Proline gives this site on large ribosomal subunit protein uL11 its character. It recurs through a loop and into the adjoining helix, offering a binder rigid, nonpolar rings to rest against.

The target sequence is: MAKKIDGYIKLQVPAGKANPSPPIGPALGQRGVNIMAFCKEFNAATQKLEVGLPIPVVITVYNDKSFTFIMKTPPASILLKKAAGIQKGSSVPNKTKVGKLTRAQLEEIATTKEPDLTGADLDARVRTIAGSARSMGLEVEL

The starting design, a minibinder of 85 residues, is: GSEEELEEMLRGFEEEMEKLWEEYKSYKGNPEKLIKAIIYLIEMAEWLIEEYEREPDPETRKLIFIFILGYIQMIRKLIELLREQ

Computed backbone of the complex, before any changes:
Amino acid sequence: MAKKIDGYIKLQVPAGKANPSPPIGPALGQRGVNIMAFCKEFNAATQKLEVGLPIPVVITVYNDKSFTFIMKTPPASILLKKAAGIQKGSSVPNKTKVGKLTRAQLEEIATTKEPDLTGADLDARVRTIAGSARSMGLEVEL
Amino acid sequence: GSEEELEEMLRGFEEEMEKLWEEYKSYKGNPEKLIKAIIYLIEMAEWLIEEYEREPDPETRKLIFIFILGYIQMIRKLIELLREQ
Repeated sequence: MAKKIDGYIKLQVPAGKANPSPPIGPALGQRGVNIMAFCKEFNAATQKLEVGLPIPVVITVYNDKSFTFIMKTPPASILLKKAAGIQKGSSVPNKTKVGKLTRAQLEEIATTKEPDLTGADLDARVRTIAGSARSMGLEVEL
Repeated sequence: GSEEELEEMLRGFEEEMEKLWEEYKSYKGNPEKLIKAIIYLIEMAEWLIEEYEREPDPETRKLIFIFILGYIQMIRKLIELLREQ
């Protein structure tokens, strides 16, 4: 490897909607990264995803100002909100429920969040996701 | 195509700049915040000017130019807001 890492930029970028406005433009500009190149590459890489889906991105900046990036899976809270059809969790989750999820929806989210594993691990991951859903005020049918 | 992708990027930029203007209007009466915002936008315009100078693709250059104008127009609006107080 001929390049040295200069640093990292961590952002959440909406799928298909990267552009030079804040915070993307200034975050990249102050590190000397080509803003348009990132926006074009990110939008191409996310063109098959739902437009606007917030994607965690880690951009690696090299000493010659070139970059690479990786995309992480969206946070579980975002996936749960979209599956339940809500924008916001409950401020009092044990008293006010704001939506409902089925086991099948929880299984889909668990699979999206982590690599597919053996069936025993899937049930444990579903229970974890179900716990997260309950903590934000969603009812779950297991 | 790529023209449609650049047009979508422009629409997204315009939407985000409108949201930013709504935030900046709330800085009226606070010269320190207005001046800091102006400086921030000037820095961004400078970075985009550098990209404009280096961009070989004519369609992308046109788009970068439009982004620069968007930042400059926001700066002018903030200066007018600063002058009102």

Nothing here has been measured at the bench: all structures and effects on binding are computed.

On the binder's first helix, M9, F13, E16 and L20 line the target loop from N19 to P22, while E15 forms a salt bridge with target K17. On the second, Y40, M44 and W47 cover the region around target P26, and E51 hydrogen-bonds to the backbone of target I35 and M36. On the third, F67 lies against target P20 and M36, and Y71 hydrogen-bonds to the backbone of target P20. Each trial makes substitutions in the best binder so far, called the working design.

Trial 1 combines L20→F, E51→F and F67→L, which seem to disfavor predicted complex formation strongly relative to the starting design. Phenylalanine cannot accept the hydrogen bonds that E51 takes from the backbone of target I35 and M36, and leucine offers target P20 less surface than F67 does. Either loss could matter, but the variant cannot be placed reliably, so its contacts are unknown. The starting design is kept.

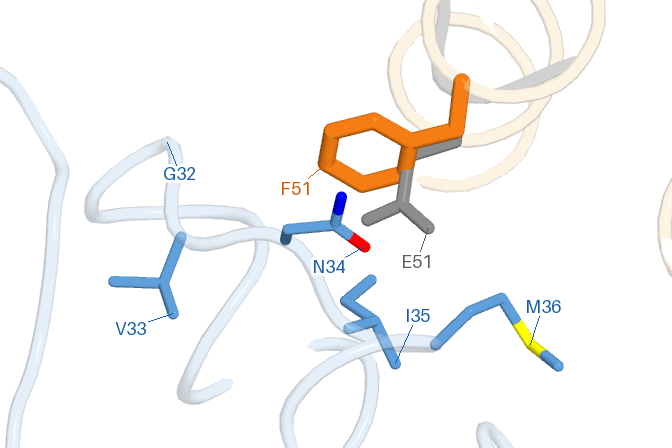
E51→F beside target G32, V33, N34, I35 and M36, with the old side chain gray, the new one orange and target residues blue. Each close-up shows one of several predicted models, with close polar atoms joined by dashes; the text goes by what most predictions agree on, which may be fewer bonds.

In trial 2, the variant carrying M9→E, F13→L and L63→I is predicted to associate far less readily than the working design, and is dropped. M9 normally nestles among target N19, P20, M36 and C39, where a charge may be costly, while F13 covers target N19 to S21. L63 only grazes target M36. No dependable structure emerges to show what their replacements do.

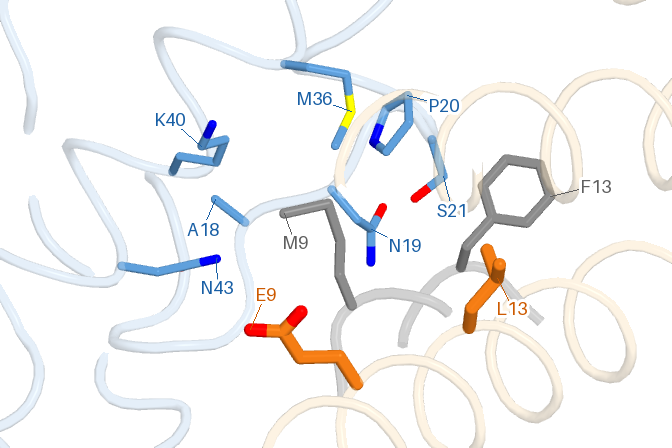
M9→E and F13→L near target N19, P20, S21 and M36.

Trial 3 introduces L6→Q, G12→N and E16→G, and predicted binding goes up. Where glycine hardly reached target N19, N12 rests against both K17 and N19 of the target. G16 gives up most of glutamate's contact with target S21, and Q6 loses a marginal one with target K40. Elsewhere, binder M17 and L63 settle against target S21 and M36 respectively, while T60 stops packing against target K40. Fuller coverage of the loop may explain the gain, though no substitution is isolated. All three enter the working design.

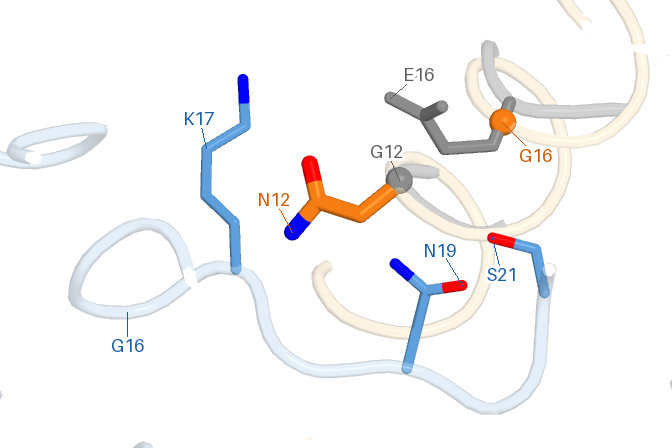
G12→N and E16→G with target G16, K17, N19 and S21.

Relative to this new working design, M9→P and E51→R in trial 4 are predicted to disfavor complex formation heavily. Proline may distort the first helix where it meets target N19 and P20, and arginine, a hydrogen-bond donor, is a poor stand-in for a carboxylate facing the target backbone. The binding geometry is uncertain, and neither substitution is retained.

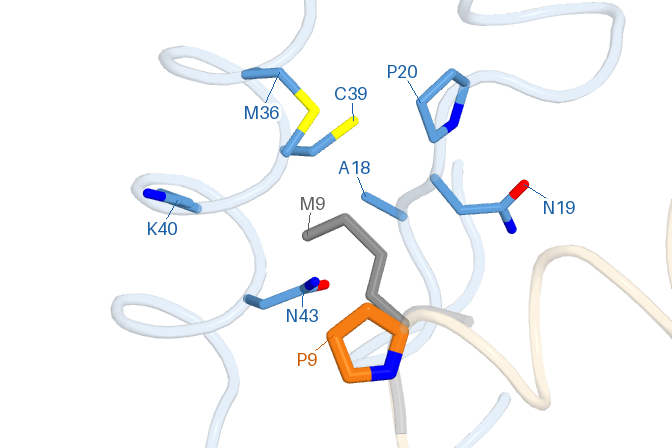
M9→P laid onto the earlier design's pose, near target N19, P20, M36 and C39.

Trial 5 pairs Y40→V with F67→Y, giving a variant expected to associate much less readily. Valine may be too short to reach target P26 as Y40 does, and tyrosine brings a hydroxyl to a ring that lies against nonpolar target P20 and M36. Without a trustworthy model of the complex, both ideas remain inferences. The pair is set aside.

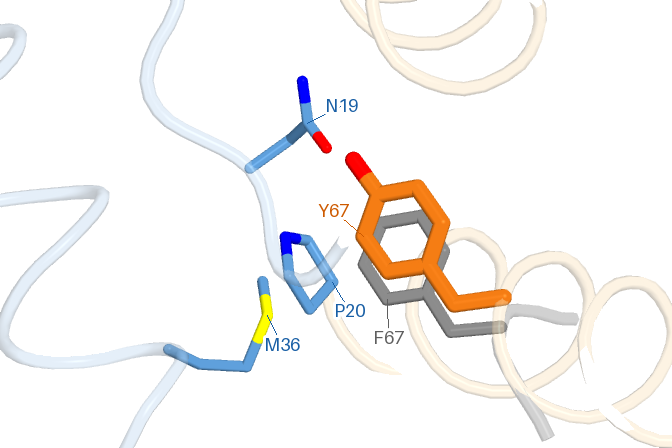
F67→Y beside target N19, P20 and M36.

With E15→R, L20→I and F67→H in trial 6, predicted binding falls sharply. The salt-bridge partner of target K17 becomes a like charge, the leucine on target P22 changes its branching, and the ring against target P20 and M36 turns polar. The new contacts cannot be established, and the working design stands.

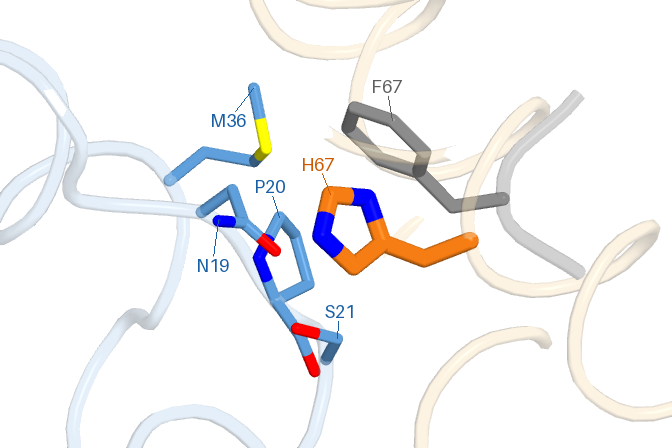
F67→H superposed on the earlier design's pose, with target N19, P20, S21 and M36.

Trial 7 makes E15→Y and Y71→W, which appear to disfavor modelled complex formation greatly. The first removes the charge that pairs with target K17. The second replaces the phenol bonded to the backbone of target P20 with a bulkier indole, which may fit badly beside target P22. No clear binding arrangement is found, and both are discarded.

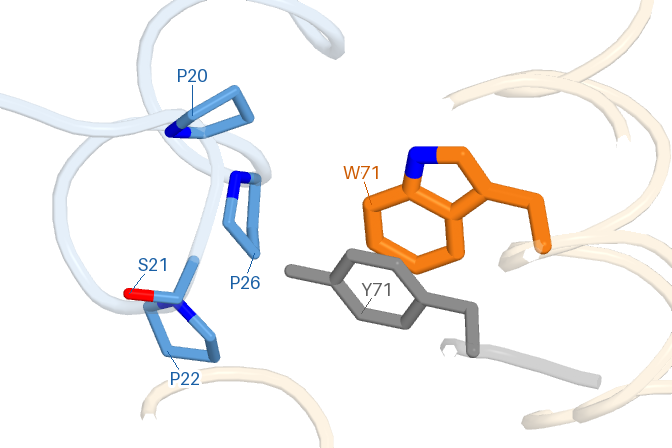
Y71→W among target P20, S21, P22 and P26.

The M9→F and N12→K variant of trial 8 is predicted to associate far less readily. A rigid ring may not follow the surface between target P20 and M36 as flexible methionine does, and lysine puts a positive charge where N12 touched target K17. The variant's placement is unresolved, and it is not carried forward.

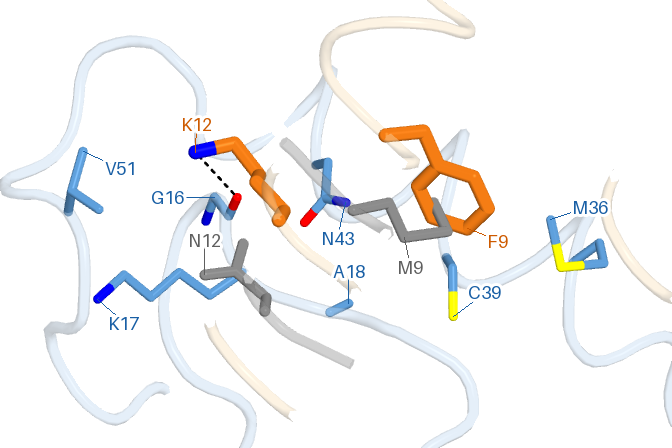
M9→F and N12→K near target K17, M36, C39 and N43.

Trial 9 brings W47→Q and F67→I, and predicted binding goes down. Tryptophan spanned target P26, G29 and Q30, whereas glutamine touches G29 and hydrogen-bonds to the backbone of Q30. I67 still meets target P20 and M36, though with a branched side chain in place of a flat ring. Reduced nonpolar coverage is a possible cause, but it cannot be assigned to either position alone. The working design is unchanged.

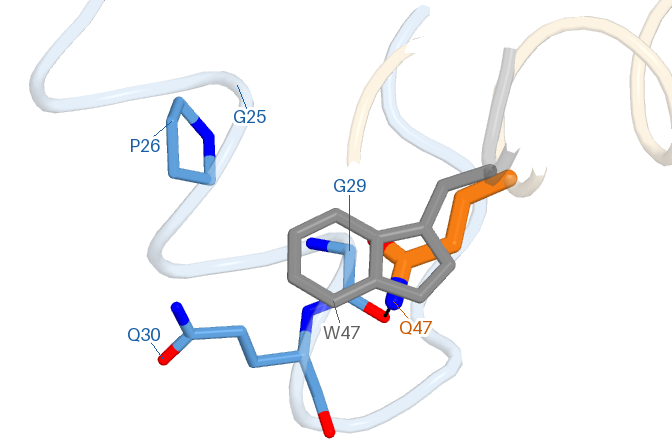
W47→Q with target G25, P26, G29 and Q30.

Relative to the working design, N12→Y and Y40→M in trial 10 seem to leave predicted complex formation about the same. Y12 keeps the contact with target K17 but not N19, and M40 takes over tyrosine's place on target P26. Binder M9 loses target P20, while T60 and L63 lose target M36. Positions 12 and 40 apparently allow some variety, but with no gain the pair is not adopted.

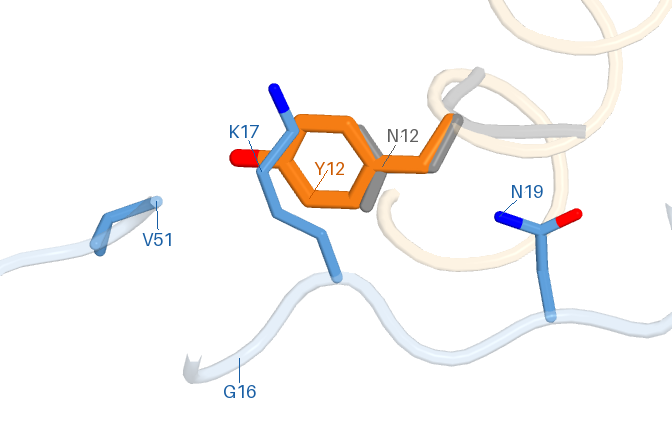
N12→Y beside target G16, K17, N19 and V51.

Trial 11 joins G16→L to Y40→H, and the variant is expected to associate much less readily. Leucine adds nonpolar bulk near the hydroxyl of target S21, while histidine offers target P26 a smaller, more polar ring. Either mismatch is plausible, although the modelled complex is too uncertain to confirm one. Both substitutions are dropped.

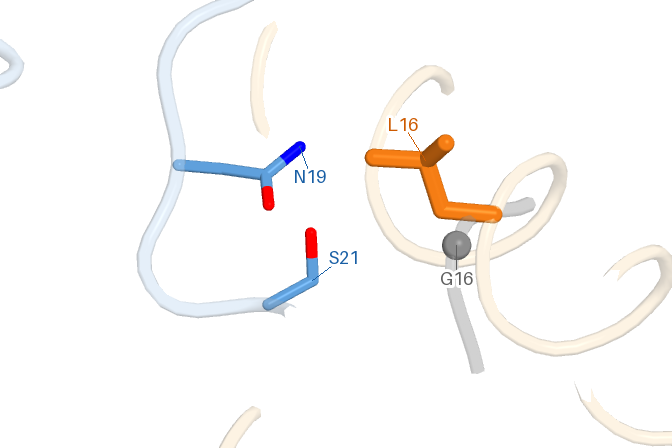
G16→L near target N19 and S21.

For M9→K, N12→E and F13→L in trial 12, computed binding drops steeply. As in trial 2, a charge replaces the methionine against target P20 and M36, and the aromatic ring over target N19 to S21 disappears. Because both trials include F13→L, they cannot separate these effects. The variant has no reliable fit and is rejected.

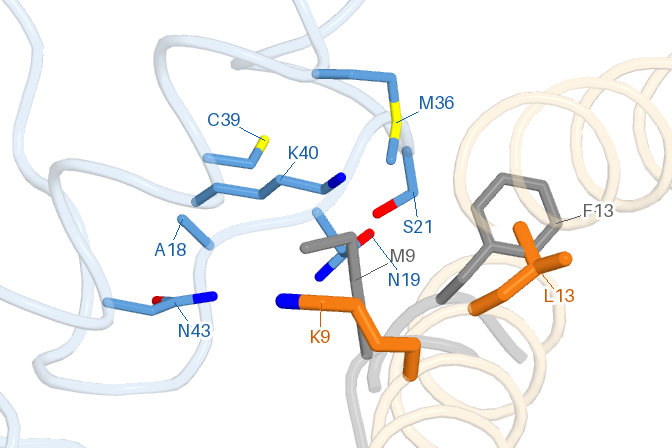
M9→K and F13→L laid onto the earlier design's pose, near target N19, S21, M36 and C39.

In trial 13, Y40→F and F67→M are predicted to disfavor complex formation relative to the working design. F40 touches target P22 as well as P26, and binder L48 gains target P20. However, M67 holds target P20 without reaching M36, and binder M9 and T60 lose target P20 and M36 respectively. Thinner packing around target M36 may outweigh the gains, and the pair is left behind.

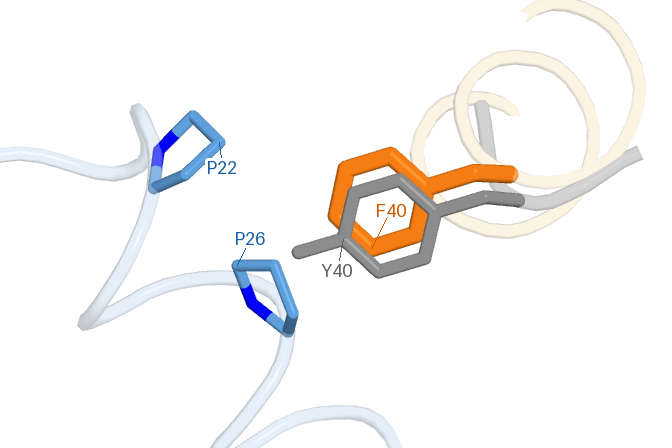
Y40→F with target P22 and P26.

Trial 14 yields the L20→M, E51→I and L63→F variant, which is predicted to associate far less readily. The side chains facing target P22 and M36 stay nonpolar but change shape, while isoleucine cannot reproduce the hydrogen bonds of E51. That loss is a reasonable suspect, although no credible complex is available to inspect. The working design stays.

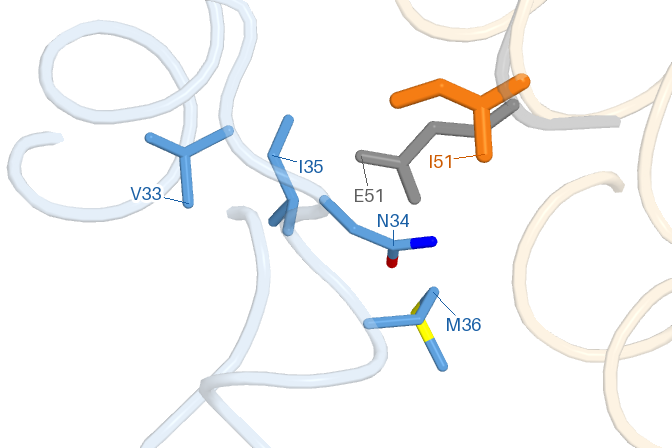
E51→I superposed on the earlier design's pose, with target V33, N34, I35 and M36.

Trial 15 makes E43→A and M44→A, and predicted binding rises. Position 43 has no stable target contact before or after. M44 lay against target G25 and P26, and alanine keeps only P26. Meanwhile binder Y40, L48 and E51 gain packing against target P22, I35 and M36 respectively. Small, helix-favoring side chains may let the whole second helix seat more snugly. Both alanines join the working design.

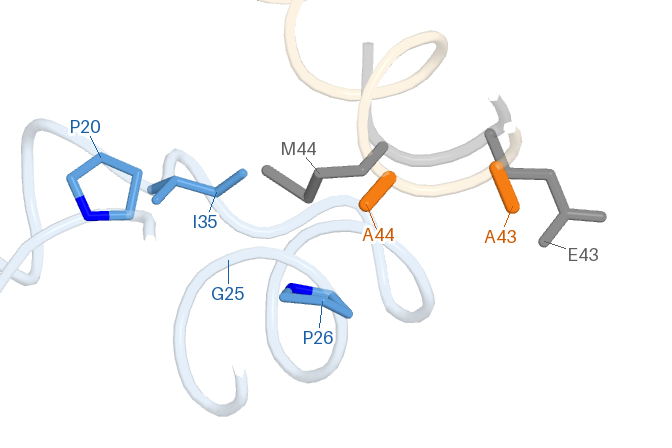
M44→A and E43→A near target P20, G25, P26 and I35.

Against that working design, F13→H, M17→I and E51→L in trial 16 seem to disfavor computed complex formation strongly. Histidine makes the ring over target P20 more polar, isoleucine shortens the reach toward target S21, and leucine cannot hydrogen-bond to the backbone of target I35 and M36. Where the variant sits is unclear, and it is discarded.

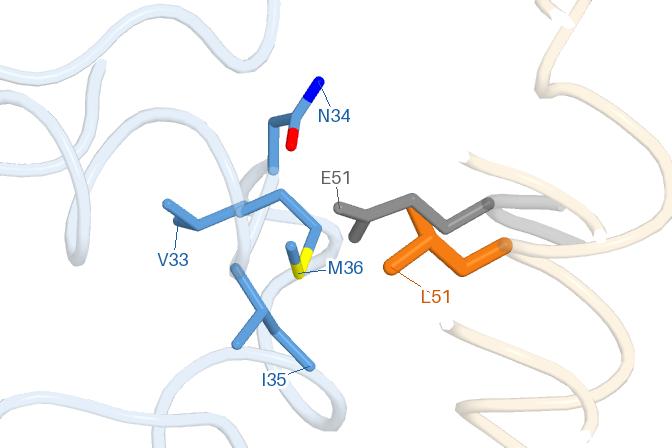
E51→L beside target V33, N34, I35 and M36.

The trial 17 variant, with F13→Y, E15→D and F67→R, is expected to associate much less readily. Both phenylalanines around target P20 become more polar, one of them charged, and the acid paired with target K17 shortens. Burying arginine is probably costly, but the new contacts cannot be determined. None of these substitutions is kept.

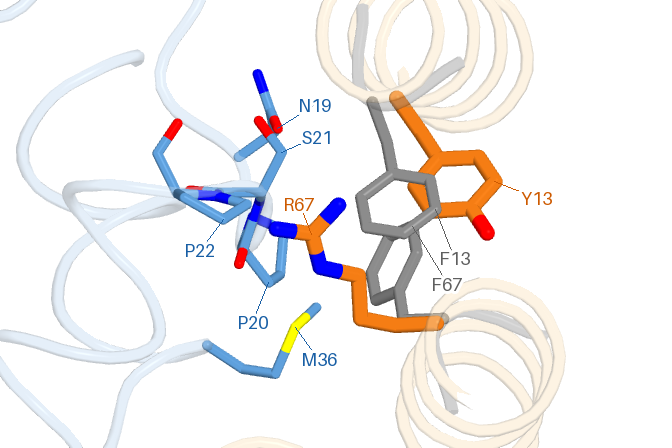
F13→Y and F67→R laid onto the earlier design's pose, with target N19, P20, S21, P22 and M36.

With M9→Y and F13→W in trial 18, predicted binding goes down markedly. Y9 retains target M36 but loses N19, P20 and C39, while W13 retains target P20 and S21 but loses N19. The larger side chains thus touch less of the target, which suggests that shape matters more here than bulk. The working design is retained.

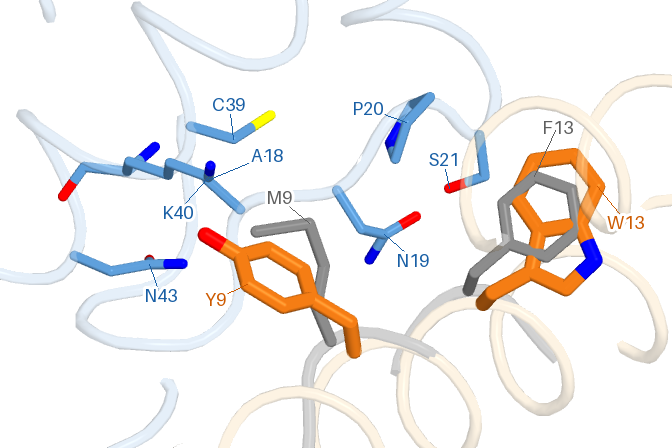
M9→Y and F13→W near target N19, P20, S21 and C39.

Trial 19 combines G16→N and W47→Q, which seem to favor predicted complex formation relative to the working design. N16 rests on target S21 and hydrogen-bonds to it, where glycine scarcely made contact. Q47 leaves target P26 and Q30, keeps G29, and extends along G32, V33 and I35. Binder A43, A44 and L48 gain target Q30, G25 and P20 respectively, while M9 and T60 lose target M36 and the E15 salt bridge to target K17 opens. W47→Q also appeared in trial 9, with a different partner and before the alanines, so its own contribution remains uncertain. Both substitutions are kept.

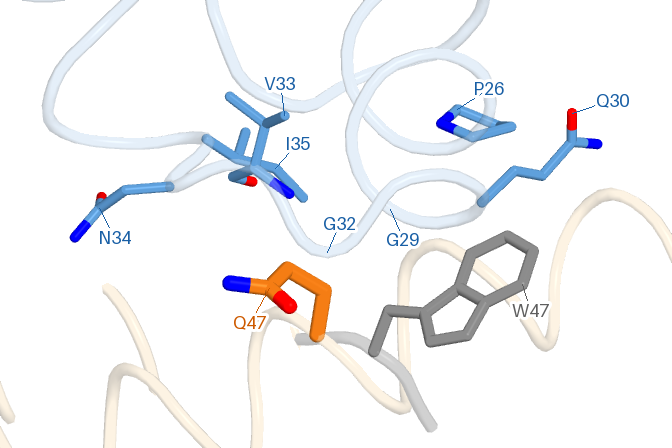
W47→Q with target P26, G29, Q30, G32, V33, N34 and I35.

The design from trial 19 is the best overall and is predicted to bind far better than the start. Its net substitutions are L6→Q, G12→N, E16→N (by way of glycine), E43→A, M44→A and W47→Q.

Its sequence is: GSEEEQEEMLRNFEENMEKLWEEYKSYKGNPEKLIKAIIYLIAAAEQLIEEYEREPDPETRKLIFIFILGYIQMIRKLIELLREQ

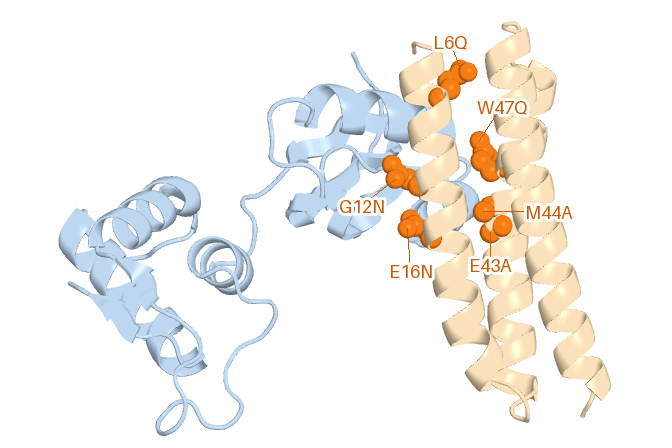
The whole final complex, with the target pale blue, the binder pale orange and side chains that differ from the start as orange spheres.

For this target, the predictions favor a fitted nonpolar cradle around its P20, built from a flexible methionine at binder position 9 and phenylalanines at 13 and 67, with L48 alongside. Binder L20 and Y40 extend the cover toward target P22 and P26, although methionine seems tolerable at 40. The predictions also favor hydrogen bonds to the target backbone, made by glutamate at 51 and tyrosine at 71. Every variant altering position 9, 13, 51, 67 or 71 fares worse, though always in company with other substitutions, and position 71 is varied only once.

Around that core, the favored side chains are small or neutral and polar: asparagines at 12 and 16 beside target K17 and S21, alanines at 43 and 44 against the target helix, and, in that setting, glutamine at 47. The salt bridge from binder E15 appears dispensable. The changes to avoid, according to the predictions, are charge, proline or aromatic rings at 9, resized or more polar side chains at 13 and 67, and loss of the carboxylate at 51.